Fitting a helical minibinder to a DUF4160 domain

A patch of strands and loops that mixes aromatic rings, charged side chains and exposed backbone poses an awkward chemical problem. A binder has to cover the greasy parts while offering partners to any polar groups it takes away from water. Here the patch belonged to a DUF4160 domain-containing protein from Actinomycetes, and the binder was an 82-residue, three-helix miniprotein.

Target sequence: MPKLSFFYGISIYMYPRDHNPPHFHAIYGEFSAQVLISNGLLVNGSLPRRAERLVREWLHAHQNEIYQAWINLQGGKSVEAIEPLR

Starting binder: SGELLDLAKAESKALHDEYHRALDRFLMAQNDGGSSPGEVRRAKREMRRAYRRANREFRRVMRKYPGMTEEDRQDFMEFMFA

The predicted pose of the binder on its target:
Amino acid sequence: MPKLSFFYGISIYMYPRDHNPPHFHAIYGEFSAQVLISNGLLVNGSLPRRAERLVREWLHAHQNEIYQAWINLQGGKSVEAIEPLR
Amino acid sequence: SGELLDLAKAESKALHDEYHRALDRFLMAQNDGGSSPGEVRRAKREMRRAYRRANREFRRVMRKYPGMTEEDRQDFMEFMFA
Repeated sequence: MPKLSFFYGISIYMYPRDHNPPHFHAIYGEFSAQVLISNGLLVNGSLPRRAERLVREWLHAHQNEIYQAWINLQGGKSVEAIEPLR
Repeated sequence: SGELLDLAKAESKALHDEYHRALDRFLMAQNDGGSSPGEVRRAKREMRRAYRRANREFRRVMRKYPGMTEEDRQDFMEFMFA
């Protein structure tokens, strides 16, 4: 399972052959959530407010790359790590 | 320098391994359509417990080796949790 990025203690994962709609998983300490790529909505979990804000900033900065990673993984291709949030 | 980082990693390896095993089990259970809600809840609880143990060890080791450089402290955090 590829880890796409790590920043401020937040790990970003994406699964191959996952269900729609396009999403990734954010892990922050004991917290986890699925995050919709289209709009940054958190589903199936929660993150502390600051971590949620940082994840959305990262999504906004890299949305096209993140969506392309989703497409590649669902198509059976590997993906490269995405630049962490500064 | 790097010797303190190596000691910190070695000292924390058991809890690092426990945390990452529990995290992997949780992530797989959450994404597997065959896992029951109870199985997912149990895996999340085990991951949370393992995280708390690993984080307590991380803090203890950071206090034990205050001479680590900032770069080594960052590498240790990434070892434990990334």

All structures and outcomes came from prediction, and none was confirmed by experiment. Each variant was built on the best design so far, the incumbent, and compared with it.

At the outset, the binder's first helix lay against target Tyr13, Tyr15 and Ile27, its second faced target Gly29 and Glu30, and its third helix and tail reached target Lys3 and Phe6.

The first variant combined p.Tyr51Trp, p.Phe81Asn and p.Ala82Tyr, and it scored above the starting design, becoming the incumbent. Trp51 covered target Gly29 and Glu30, as tyrosine had. Where Phe81 had only grazed the surface, the amide-bearing Asn81 hydrogen-bonded to target Lys3, Ser11 and Tyr13, while Tyr82 gave up alanine's backbone bond to Lys3. The added polar contacts may have helped, but no replacement was tested alone.

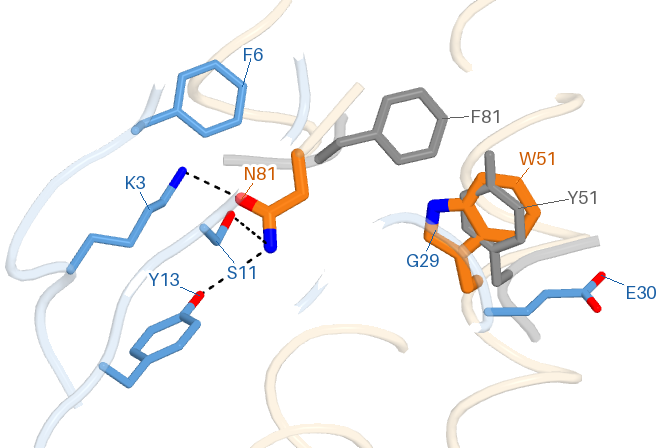
The replacements p.Phe81Asn and p.Tyr51Trp near target Lys3, Ser11, Tyr13 and Glu30, with old side chains gray, new ones orange and target residues blue. The close-ups each come from a single predicted structure, whose polar contacts are dashed; the discussion ignores those that don't recur across predictions.

With p.Met28Ser, p.Gln30Gly and p.Tyr82Phe, computed binding went down sharply, and no reliable complex was predicted. All the original side chains had touched the target only lightly, so lost contacts explained little. Glycine may have loosened the first helix.

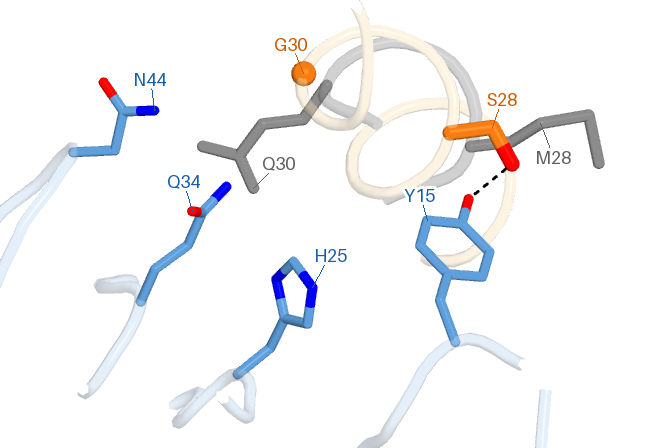
Binder p.Gln30Gly and p.Met28Ser beside target Tyr15, His25, Gln34 and Asn44.

The combination of p.Tyr19Phe, p.Leu27Ala and p.Arg52Leu scored far below the incumbent, with its placement uncertain. Leu27 had nestled against target Tyr13, Tyr15, His25 and Ile27, a surface alanine is too short to fill. Leucine at 52 could not reproduce arginine's salt bridge to target Glu30. Either loss could have mattered.

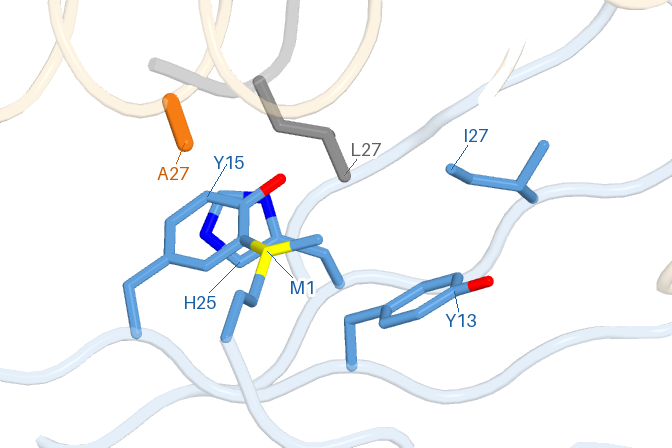
Binder p.Leu27Ala among target Tyr13, Tyr15, His25 and Ile27.

Next came p.Asp24His, p.Leu27Glu and p.Asn31Gln, which greatly reduced predicted binding and left no trustworthy docking geometry. Putting a carboxylate into leucine's largely nonpolar seat was a plausible cause, although Asn31's hydrogen bonds to target Asp18, His25 and Gln34 were also at stake.

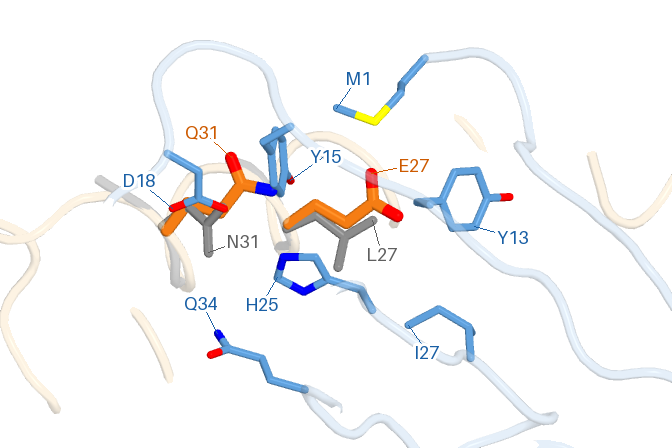
Binder p.Leu27Glu and p.Asn31Gln, overlaid on the earlier design's pose, near target Tyr13, Tyr15, Asp18 and His25.

On its own, p.Asn31Ser improved predicted binding and was carried forward. Serine kept the hydrogen bond to target Asp18, dropped those to His25 and Gln34, and settled against Tyr15. Next door, binder Gln30 gained a bond to the backbone of target Asn44. The smaller side chain may have let this end of the helix sit more comfortably.

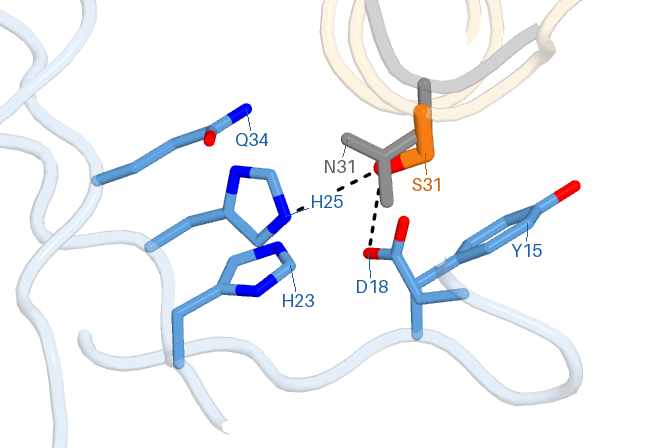
Binder p.Asn31Ser with target Tyr15, Asp18, His25 and Gln34.

The single replacement p.Tyr19Met sent computed binding steeply down. Tyr19 had merely brushed target Ile27, and methionine made no consistent contact. Farther away, binder Met28 lost its packing on target Tyr15, and Asn81 lost its bonds to target Lys3 and Ser11, though neighboring residues picked up others. The ring may have supported the binder's shape, since its direct contact hardly explained the drop.

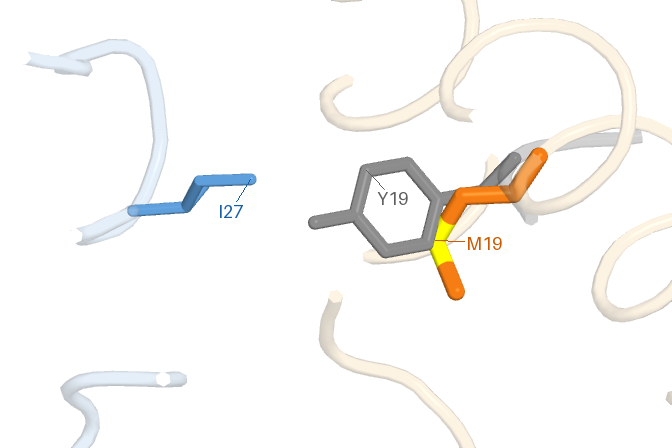
Binder p.Tyr19Met next to target Ile27.

Predicted binding was essentially unchanged by p.Arg48Lys, and the incumbent stayed. Both side chains lay against target Glu30, suggesting that either long, positively charged residue could serve there.

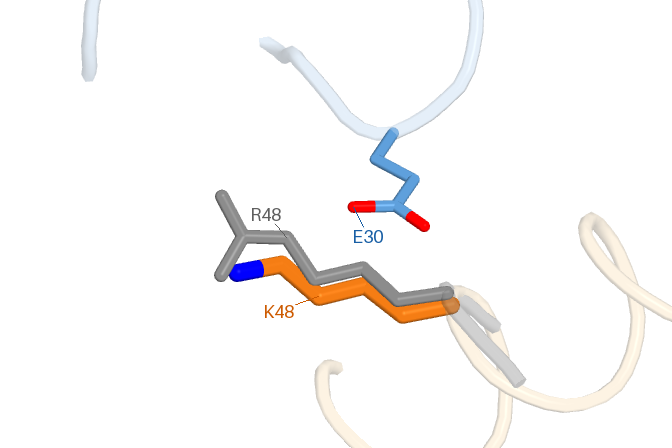
Binder p.Arg48Lys next to target Glu30.

One position earlier, p.Met47Arg scored above the incumbent and took its place. Methionine had made only glancing contact with target Gly29 and Glu30. Arginine packed against Glu30 and hydrogen-bonded to the backbone of both. Its guanidinium group offers donors that methionine lacks, a likely match for the exposed carbonyls of this loop.

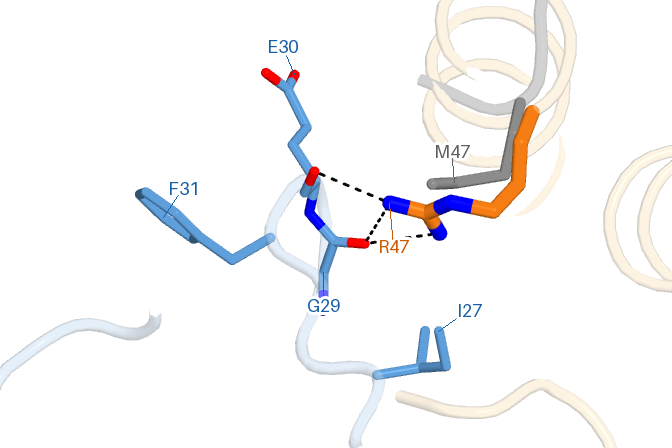
Binder p.Met47Arg with target Gly29, Glu30 and Phe31.

A variant carrying p.Trp51Ser, p.Asn81His and p.Tyr82His scored far below the incumbent. Ser51 bonded to the backbone of target Gly29 but surrendered tryptophan's broad cover of the loop. His81 lacked asparagine's bonds to target Lys3, Ser11 and Tyr13. His82 gained contacts with Lys3 and Tyr13, apparently too little to compensate.

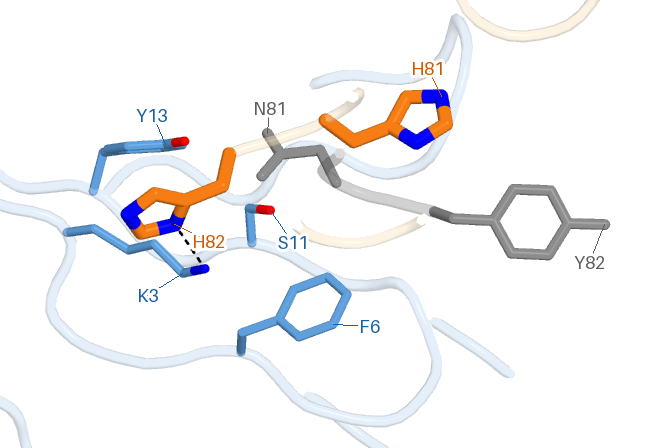
Binder p.Asn81His and p.Tyr82His near target Lys3, Phe6, Ser11 and Tyr13.

The charge reversal p.Glu78Arg reduced predicted binding. Both residues packed on target Phe6 and bonded through their backbone to target Lys3, so the contacts did not account for the difference. A positive charge near that lysine may have been unfavorable in this setting.

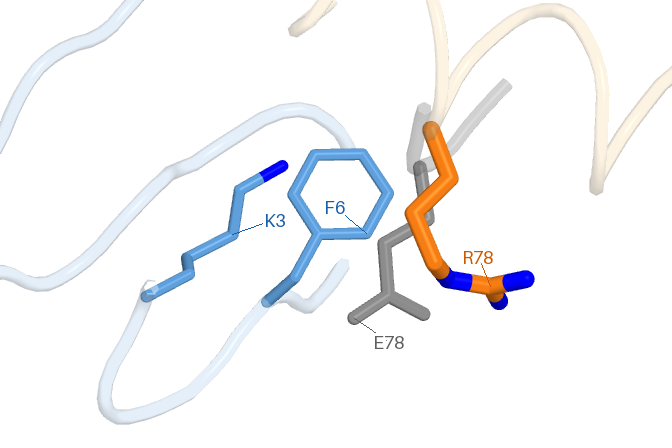
Binder p.Glu78Arg beside target Lys3 and Phe6.

Computed binding also went down with p.Ser31Arg. The long side chain reached the backbone of target Pro16 and Arg17, but serine's contacts with Tyr15 and Asp18 disappeared, as did binder Gln30's packing on target Gln34. Arginine seemed to overshoot the spot that serine fitted.

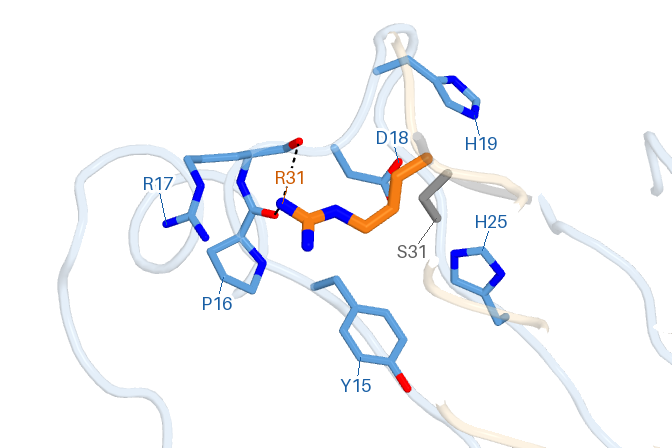
Binder p.Ser31Arg near target Tyr15, Pro16, Arg17 and Asp18.

When p.Val40Ile, p.Glu78Arg and p.Asn81Phe were made together, predicted binding improved, and this variant became the incumbent. Position 40 stayed clear of the target. Arg78 kept the packing on target Phe6 but lost the backbone bond to Lys3, and Phe81 traded asparagine's bonds for a backbone bond to target Ser11. Meanwhile, binder Met77 gained contact with Phe6, and Tyr82 both packed on and bonded to Lys3. Since Arg78 alone had hurt, the benefit probably depended on its companions, perhaps through a reseating of the tail.

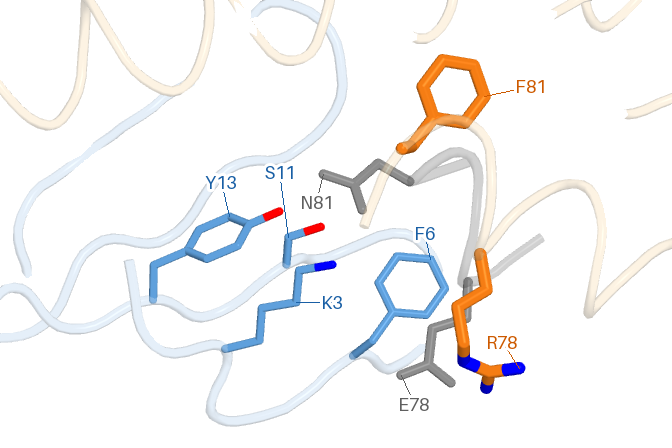
Binder p.Asn81Phe and p.Glu78Arg with target Lys3, Phe6, Ser11 and Tyr13.

With p.Ser31Tyr, the design scored below the incumbent. Tyrosine retained contact with target Tyr15 and added packing and a hydrogen bond at Pro16. However, binder Leu23 lost target Tyr13 and Ile27, and binder Leu27 lost target His25. Despite new bonds to Tyr15, the bulky ring may have levered the helix out of its seat.

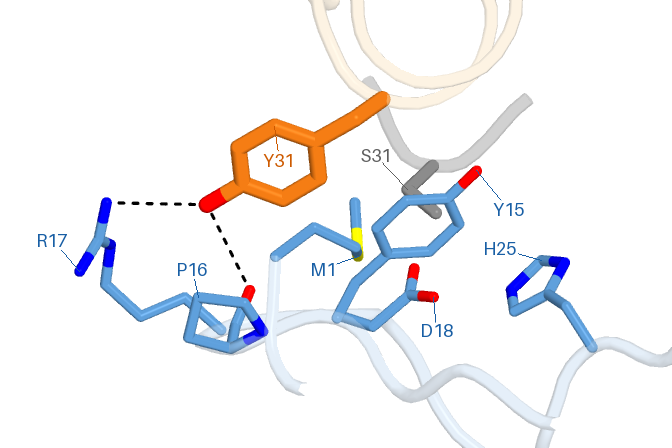
Binder p.Ser31Tyr near target Tyr15, Pro16 and His25.

Together, p.Gln30Asn, p.Ser31Asp and p.Arg78Phe reduced predicted binding heavily. Gln30 had bonded to target His25 and the Asn44 backbone while resting on Gln34, and the shorter asparagine scarcely reached them. Asp31 exchanged packing on target Tyr15 for bonds to His23 and His25, bringing a negative charge near target Asp18. Phe78 still lay on target Phe6, so the first helix looked the likelier source of trouble.

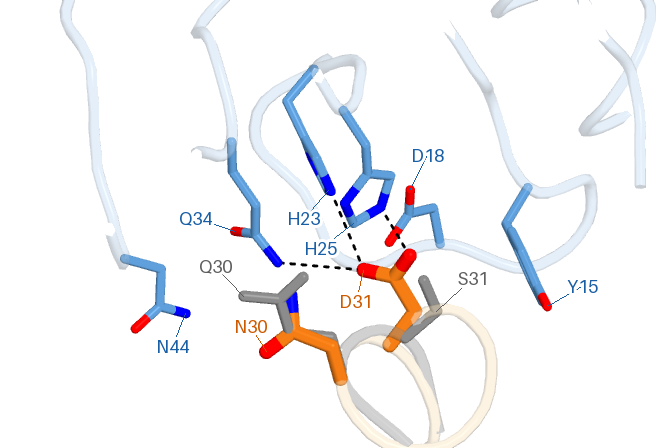
Binder p.Ser31Asp and p.Gln30Asn among target Tyr15, Asp18, His23, His25 and Asn44.

The set p.Phe26His, p.Arg48His and p.Tyr82Met scored far below the incumbent and gave no dependable binding arrangement. Phe26 had rested on target Ser32, and Arg48 on target Glu30. Tyr82 was by then spread across target Lys3, Ser5, Phe6, Ser11 and Tyr13, with a hydrogen bond to the Ser5 backbone. Methionine offered neither ring nor hydroxyl, though its share of the loss could not be separated out.

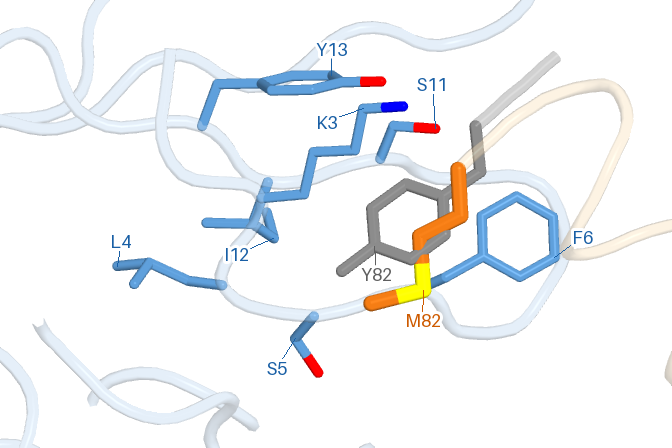
Binder p.Tyr82Met against target Lys3, Ser5, Phe6, Ser11 and Tyr13.

Computed binding went down for p.Met28Ala, p.Gln30Asn and p.Tyr82Phe. Ala28 retained little of methionine's contact with target Tyr15, and Asn30 again fell short of glutamine's partners. Phe82 preserved the ring's packing but, lacking the hydroxyl, lost the bond to the target Ser5 backbone. Its own backbone bond to target Tyr13 also vanished. Each trimmed side chain could have contributed.

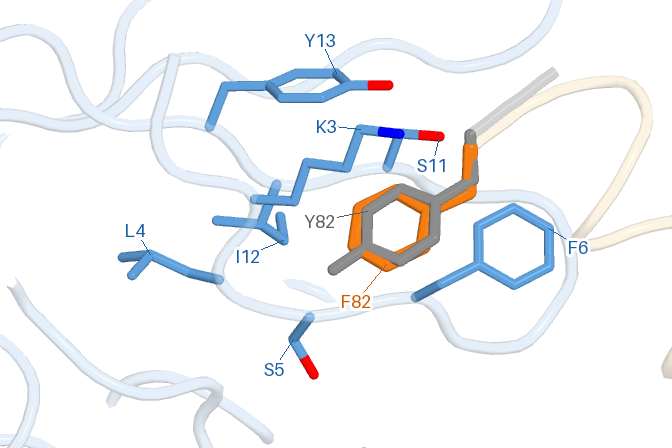
Binder p.Tyr82Phe against target Lys3, Ser5, Phe6, Ser11 and Tyr13.

The best design was therefore the incumbent carrying p.Asn31Ser, p.Val40Ile, p.Met47Arg, p.Tyr51Trp, p.Glu78Arg and p.Ala82Tyr, with position 81 back at its original phenylalanine. It scored far above the start, and its interface was predicted with confidence.

Final binder: SGELLDLAKAESKALHDEYHRALDRFLMAQSDGGSSPGEIRRAKRERRRAWRRANREFRRVMRKYPGMTEEDRQDFMRFMFY

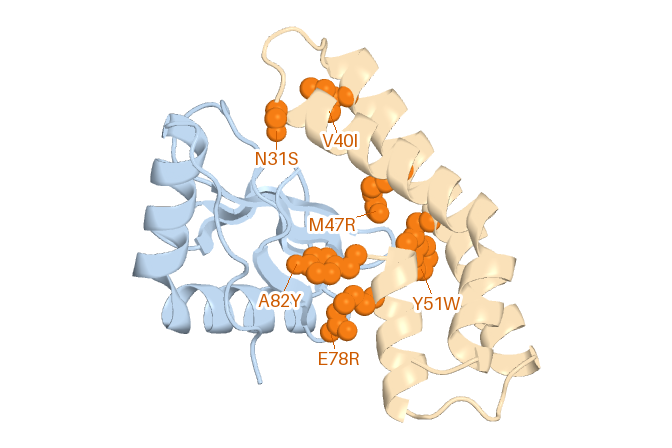
The final complex, with the target pale blue, the binder pale orange and side chains that differ from the start as orange spheres.

For this target, the predictions favored nonpolar binder residues at Leu23, Phe26, Leu27 and Met28, covering the surface around target Tyr13, Tyr15, Ile27 and Ser32. Beside them, they favored glutamine's reach at 30, a small neutral serine at 31 and keeping Tyr19. Around target Gly29 and Glu30, the preferred arrangement was a backbone-bonding arginine at 47, arginine or lysine at 48, a broad ring at 51 and a salt-bridging arginine at 52. At the tail, Met77 and Arg78 covered target Phe6, while Phe81 and Tyr82 bonded along the strands, with tyrosine supplying both ring and hydroxyl.

The clearest things to avoid, according to single replacements, were bulky residues at 31, methionine at 19 and arginine at 78 without accompanying changes. Combined replacements argued more tentatively against shrinking or charging Leu27, shortening Gln30 and removing the rings at 51 and 82.